Our target is general odorant-binding protein 83a-like, from Neoptera, a group of winged insects. The site we are looking at is a stretch of helices and loops where hydrophobic side chains lie among many acidic ones.

Here is the target: MARRQRGAMFTEALPLFVILVAVTHGGKNKPVFSDEIKEIIQTVHDECVAKTGVAEEDITNCENGIFKEDAKLKCYMFCLLEEASLVDDDDTVDYDMLVSLIPDEYYERTTKMIFACKHLDTPDKDRCQRAFEVHKCSYEKDPDLYFLF

And here is our starting design, a 63-residue minibinder with two helices: NKKLKRLLQIILILIKRLQQQIKNGGGSEKSKERFKLRIKSLEKAIRKAIKIEKKEKKKKKKQ

In silico complex, binder last:
């Protein structure tokens, strides 16, 4: 058996311990995407970081409920929608198309989360502010599922 | 353009998975009907993407 540190059963219990840690770190119900979709997501992420100058820390903090009131973060969120062709010519977001892109395993729950918040997307707000408010609302509705859409 | 290409790539990946789930799923008729409705929704998204592409080609001709 592997040499023991202070919790010498750590190695043998690692699968169970990793499962418990993963469940408690807020990734419990996060979507698992195929490798092909992950590549597209990574490409859009990289381009939107470059376009907005948002700090990576500010992005990852959203998954823990920390939504910094920062124009770069807000415009990063709008950029995600725009780079996926989800924004029409008048800056209107096509929420029906957005949820149609959600994998079946997460479709019903993600639609419920987003559609509870789409009313915050109103024309009196700047397009980056609209995206930010829908994201923050979506986290508040379903913090365990919320991902940067 | 690249944005439409991304949209179409995601749609095609999802349609392929849904078709495979219908074929191999062994699920209820309710699950298969849900998958078919999702495919119809994704086909609608393809038609919208085609319209966007046509609109962009028309703009390029005017330039």
């Amino acid at each position: 058996m592997a040499r023991r540190q202070r919790g010498a059963m750590f190695t043998e219990a690692l699968p169970l311990f990793v499962i418990l840690v993963a469940v408690t770190h807020g990734g419990k119900n996060k979507p698992v995407f195929s490798d092909e979709i992950k590549e597209i997501i990574q490409t859009v992420h990289d381009e939107c970081v470059a376009k907005t100058g948002v700090a990576e820390e500010d992005i990852t903090n959203c998954e823990n409920g920390i939504f910094k009131e920062d124009a770069k973060l807000k415009c990063y969120m709008f950029c995600l929608l725009e780079e996926a062709s989800l924004v029409d010519d008048d800056d209107t977001v096509d929420y029906d198309m957005l949820v149609s892109l959600i994998p079946d395993e997460y479709y019903e729950r993600t639609t419920k989360m987003i559609f509870a918040c789409k009313h915050l997307d109103t024309p009196d707000k700047d397009r980056c502010q609209r995206a930010f408010e829908v994201h923050k609302c979506s986290y508040e509705k379903d913090p365990d599922l919320y991902f940067l859409f | 353009n690249k944005k439409l290409k991304r949209l179409l790539q995601i749609i095609l990946i999802l349609i392929k998975r849904l078709q495979q789930q219908i074929k191999n799923g062994g699920g209820s008729e309710k699950s298969k009907e849900r998958f078919k409705l999702r495919i119809k929704s994704l086909e609608k998204a393809i038609r919208k993407a085609i319209k966007i592409e046509k609109k962009e080609k028309k703009k390029k001709k005017k330039q």

Every structure and binding effect here is computed; none has been measured in a laboratory. Each mutant is made from the best design so far, which we call the template, and is compared with it. Mutated positions always belong to the binder.

We begin in the first helix with L to F at position 14. The leucine rests against the target's I37, L101 and P103. This mutation is predicted to impair binding severely. The mutant cannot be placed reliably on the target, perhaps because the rigid ring needs more room than the leucine does.

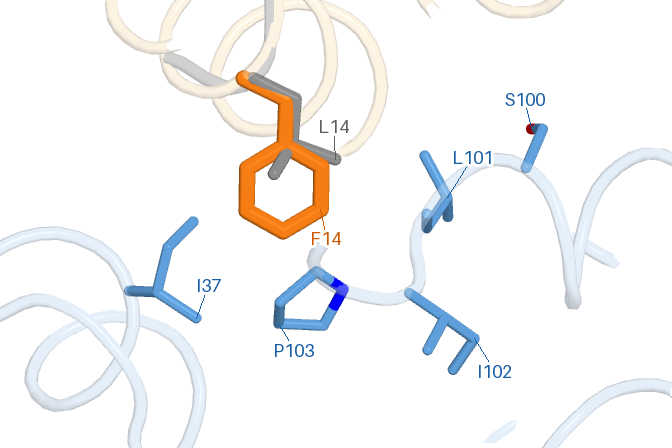
L to F at position 14, with the old side chain in gray, the new one in orange, and target residues including I37, L101 and P103 in blue. Dashes in these pictures mark polar contacts in a single prediction; the text follows the consensus of the predictions, so the two can differ.

One turn back, we have I to E at position 10, where isoleucine touches the target's I40 and L101. The change is expected to reduce affinity sharply, and no dependable bound arrangement emerges. A carboxylate between those hydrophobic side chains would probably give up water and get little in return.

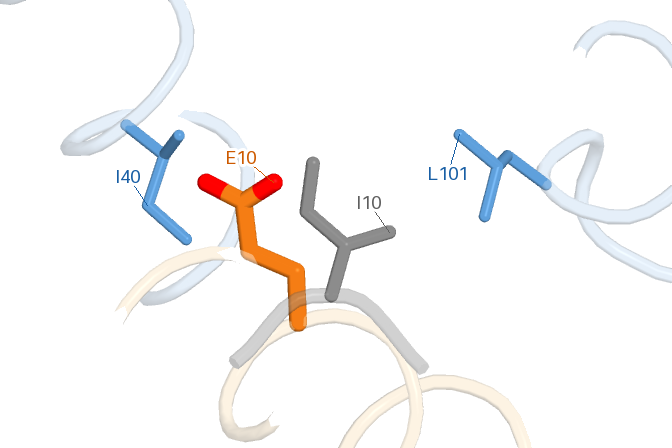
I to E at position 10, overlaid on the template's pose beside target I40 and L101.

Now take R to M at position 6. The arginine lies along the target's I40 and V44, forms salt bridges with E47 and E83, and hydrogen-bonds to the E83 backbone. Methionine is predicted to impair binding greatly, leaving the binder's position uncertain. It could plausibly stand in for arginine's hydrocarbon stem, but not for its charged tip.

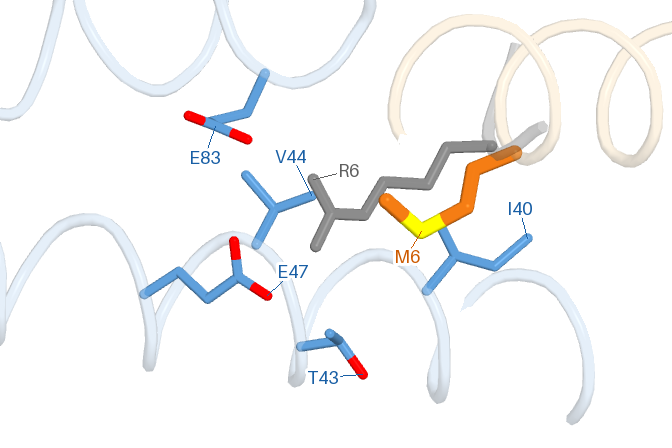
R to M at position 6, overlaid on the template's pose near target I40, V44, E47 and E83.

What about K to Y at position 3? This lysine touches the target's E83 and makes a backbone hydrogen bond to S85, while sitting near a like charge, the target's K51. The mutation is expected to reduce affinity substantially. We get no trustworthy complex, so we can only suppose that lysine's fit to these acidic surroundings outweighs the repulsion.

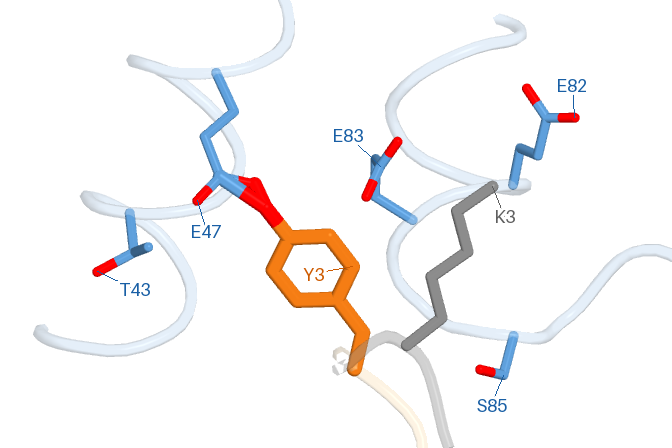
K to Y at position 3, with target E47, E82, E83 and S85.

Next comes L to I at position 14, again replacing the leucine that meets the target's I37, L101 and P103. This is predicted to impair binding. Isoleucine keeps only the contact with L101. Taken with the phenylalanine result, that suggests shape matters here as well as hydrophobicity.

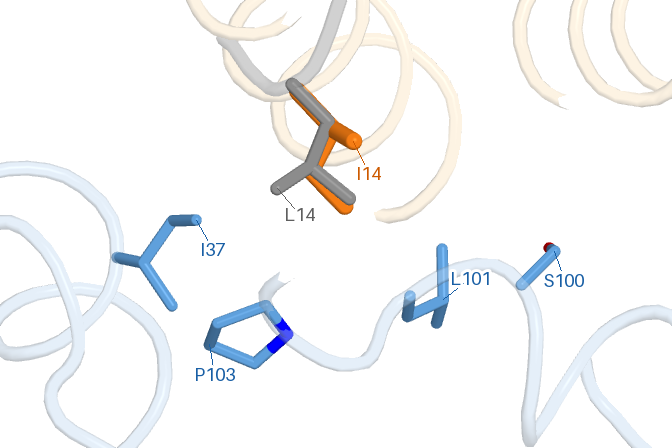
L to I at position 14, among target I37, S100, L101 and P103.

This mutant pairs I to Y at position 11 with K to R at position 55. I11 grazes the target's L101, and K55, in the second helix, forms a salt bridge with the target's D89. Together they are expected to reduce affinity by a wide margin. The tyrosine contacts target S100 and L101 and hydrogen-bonds to S100, but the arginine finds no lasting partner, and the binder's R38 loses its bridge to target D104. The lost charge pairs may be responsible, though we cannot separate the mutations.

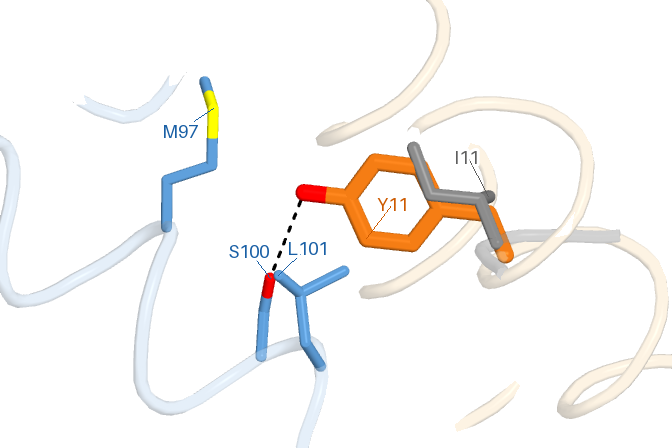
I to Y at position 11, beside target M97, S100 and L101.

Staying in the second helix, consider R to V at position 38. The arginine bridges to the target's D104, leans on Y107, and hydrogen-bonds to the backbones of S100 and I102. Valine is predicted to improve binding, and this mutant becomes the template. The valine itself only brushes target S100, but the binder shifts. Its R6 now reaches target A84, its L14 reaches S100, and its K16 pairs with E36, while its K3 leaves the target's E83, S85 and similarly charged K51. The smaller side chain may let the helices settle more favorably overall.

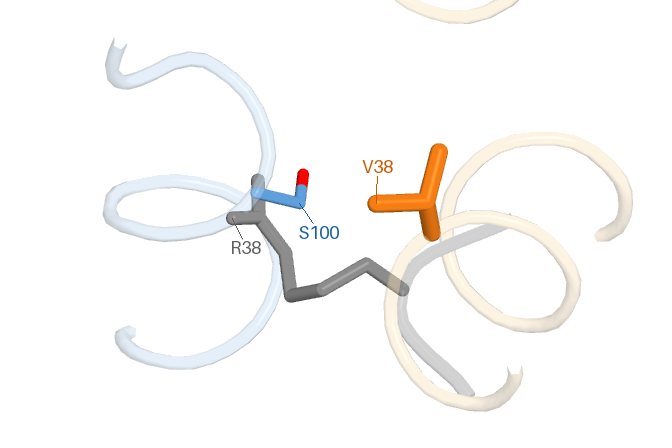
R to V at position 38 near target S100, with the earlier binder overlaid on the new pose.

On this template we try A to I at position 45, where alanine just reaches the target's M97. Predicted binding is essentially unchanged, so we keep alanine. Isoleucine does sit more fully against M97, but contacts along the first helix are both gained and lost, and the effects may cancel.

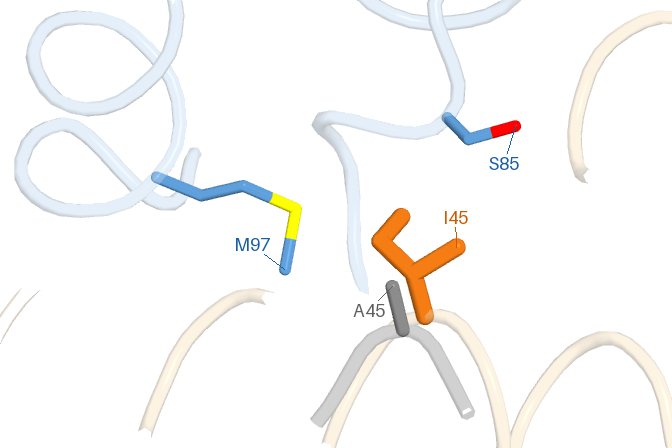
A to I at position 45, with target S85 and M97.

Farther along is K to R at position 51, replacing a binder lysine that pairs with the target's D89. Expected affinity stays about the same, and so the template stands. Arginine makes no persistent contact, which suggests that this salt bridge contributes little.

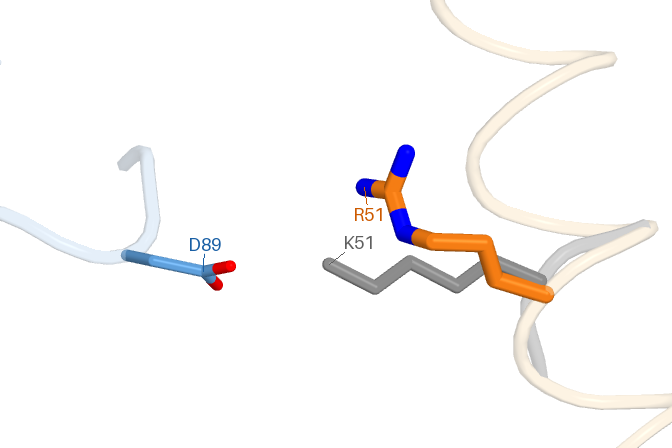
K to R at position 51, near target D89.

Back in the first helix, we make R to Y at position 6. The arginine now touches the target's I40 and A84, bridges to E47, and hydrogen-bonds to the E83 backbone. The mutation is predicted to impair binding heavily. Tyrosine contacts target T43, V44 and E83 and hydrogen-bonds to E47, but like methionine it is neutral. Both results point to a need for arginine's charged end.

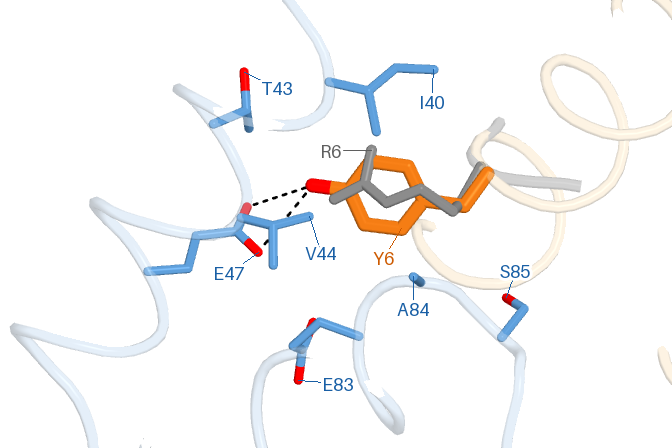
R to Y at position 6, among target T43, V44, E47 and E83.

Now we combine R to N at position 34 with K to Y at position 44, both in the second helix. R34 pairs with the target's D104, touches Y107, and hydrogen-bonds to the I102 backbone. K44 lies against the target's M97 and bridges to D88 and D94. The pair is expected to reduce affinity greatly. Asparagine hydrogen-bonds to D104 and tyrosine to D88, and both retain some packing. Neutral groups probably serve these aspartates less well, even with new salt bridges forming elsewhere, but either mutation could dominate.

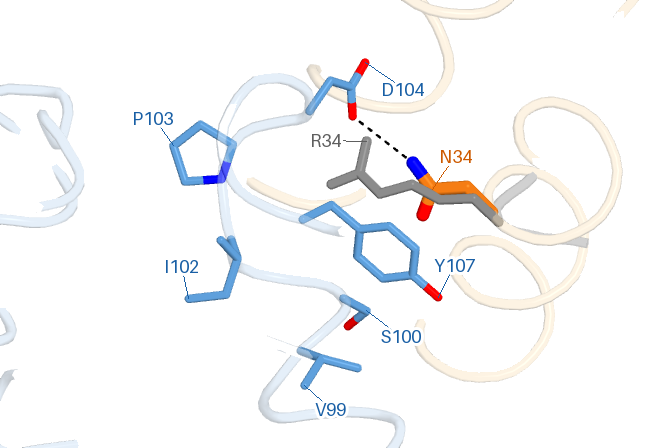
R to N at position 34, with target I102, D104 and Y107.

Another pair is K to E at position 2 and I to H at position 10. K2 forms a salt bridge with the target's E47, while I10 now only skims the target's A84, S85 and L101. These mutations are predicted to impair binding. The glutamate has no stable contact, and histidine meets L101 and hydrogen-bonds to the A84 backbone. The cost could come from reversing a charge near E47, from putting a polar ring beside L101, or from both.

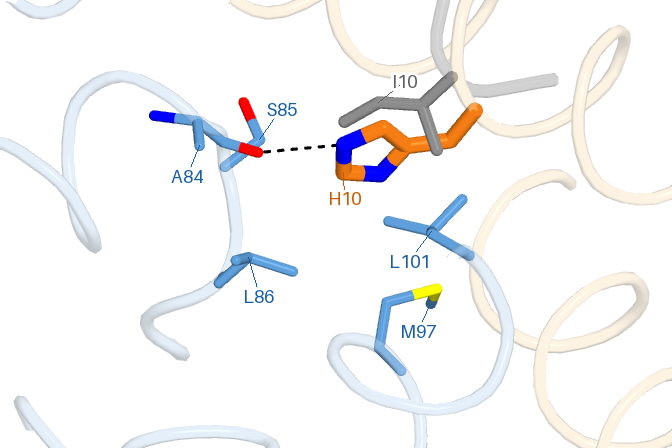
I to H at position 10, beside target A84, S85 and L101.

Here is K to L at position 44, on its own. Recall that this lysine reaches across the target's M97 to D88 and D94. Leucine is expected to reduce affinity drastically, and no convincing bound structure appears. It might suit M97, but like tyrosine it offers the aspartates no positive charge, which is the likely problem.

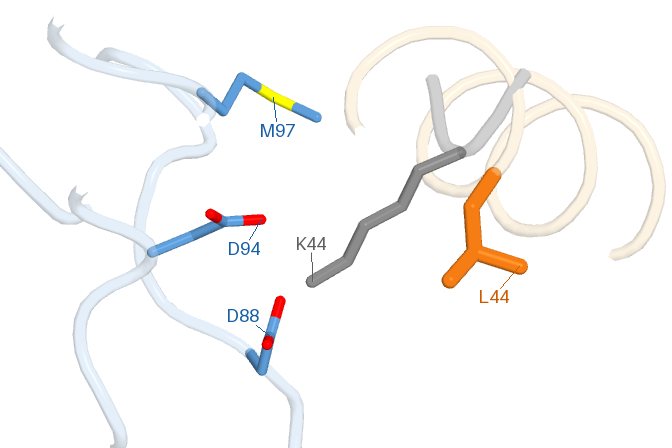
K to L at position 44, overlaid on the template's pose near target D88, D94 and M97.

We turn to Q to L at position 9 together with R to H at position 17, in the first helix. Q9 touches the target's I40, and R17 hydrogen-bonds to the target backbone at L101 and I102. This combination is expected to enhance affinity, and both mutations join V38 in the template. Leucine spreads across target E36, E39 and I40, and histidine rests on L101. The binder's K5 also gains a bridge to target E39, its R6 a hydrogen bond to T43, and its K3 a contact with E83. Closer seating of the first helix is a plausible reason, although neither mutation can take the credit alone.

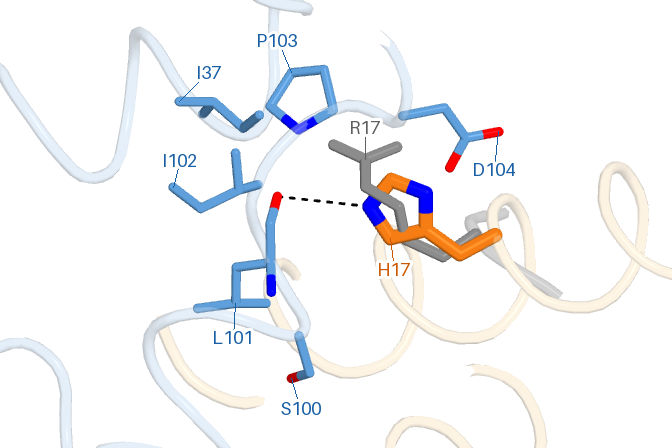
R to H at position 17, with target I37, L101, I102 and P103.

Then we have R to E at position 34, where arginine still engages the target's D104, Y107 and I102 backbone. Reversing this charge is predicted to impair binding severely. The mutant has no well-defined position on the target. Presumably glutamate repels D104, and its side chain cannot donate the hydrogen bond to the backbone.

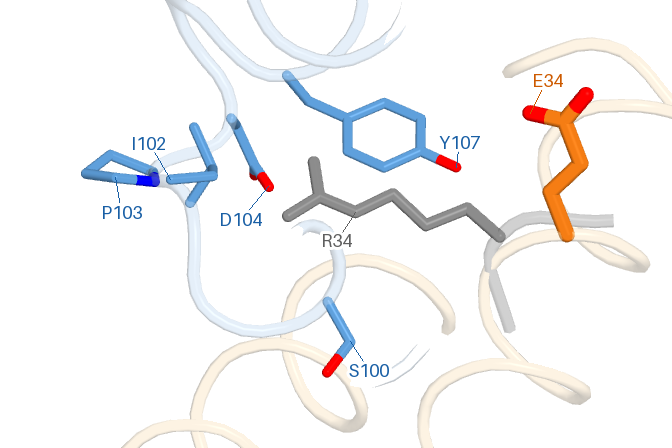
R to E at position 34, overlaid on the template's pose near target I102, D104 and Y107.

Near the end of the second helix comes K to A at position 60, a lysine with no regular partner on the target. The mutation is predicted to leave binding much as it is, and we do not carry it forward. Alanine also stays clear of the target. A bridge between the binder's K30 and the target's E108 disappears, apparently at little cost.

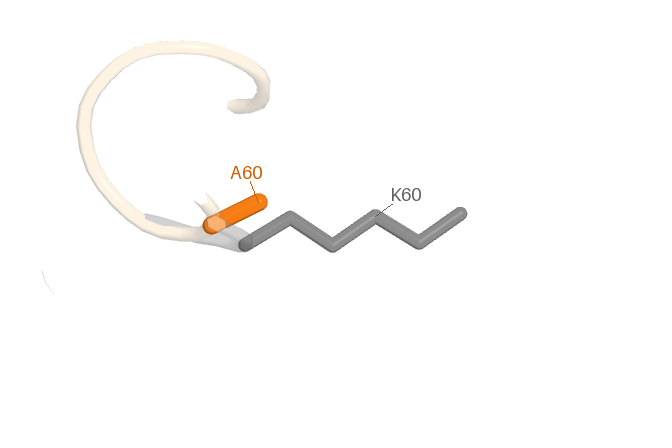
K to A at position 60, with no target residue near enough to show.

Now consider L to R at position 14 with K to R at position 16. L14 sits against the target's S100 and L101, and K16 pairs with the target's E36. These changes are expected to reduce affinity steeply. R16 preserves the salt bridge, while R14 touches L101 and hydrogen-bonds to target S100 and the M97 backbone. Nearby contacts rearrange, with the binder's K5 losing target E39 and its L9 losing E36. A long, charged side chain fitting poorly at position 14 would agree with our other mutants there, but this pair does not isolate it.

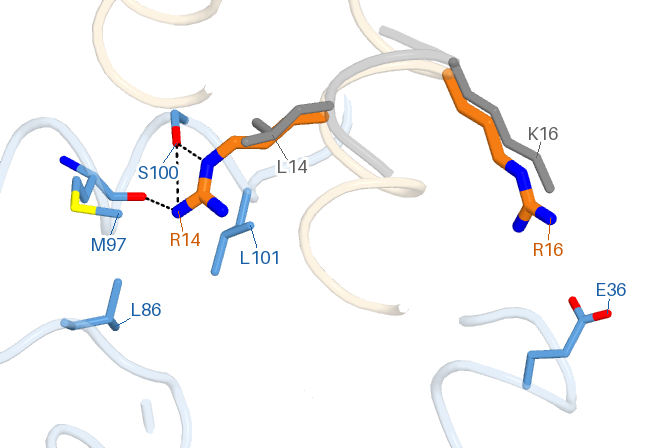
L to R at position 14 and K to R at position 16, with target E36, M97, S100 and L101.

Our best design therefore carries Q to L at position 9, R to H at position 17 and R to V at position 38. Together they are predicted to improve binding greatly over the start, with a confidently modelled interface.

Here is its sequence: NKKLKRLLLIILILIKHLQQQIKNGGGSEKSKERFKLVIKSLEKAIRKAIKIEKKEKKKKKKQ

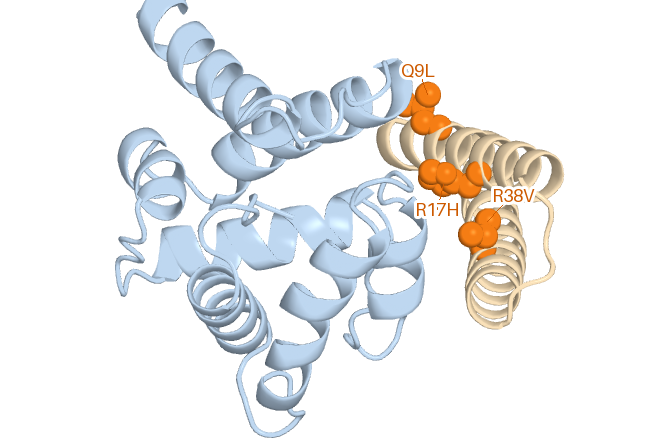
The whole final complex, with the target in pale blue, the binder in pale orange, and side chains that differ from the start as orange spheres.

So what does this target want? The predictions favor a hydrophobic strip on the binder's first helix, where L9, I10, I13 and L14 cover the surface around the target's I37, I40 and L101. Leucine is preferred at position 14 over everything else tried, and L9 and H17 are favored as a pair. Around that strip, they favor positive side chains facing the target's acids, above all R6 near E47 and E83, R34 at D104, and K44 at D88 and D94. At position 38 they prefer compact valine to a well-connected arginine, while the substitutions at 45, 51 and 60 matter little. What they warn against is neutralizing or reversing those key positive charges, putting tyrosine at position 3, and introducing charge or an ill-fitting shape into the hydrophobic strip.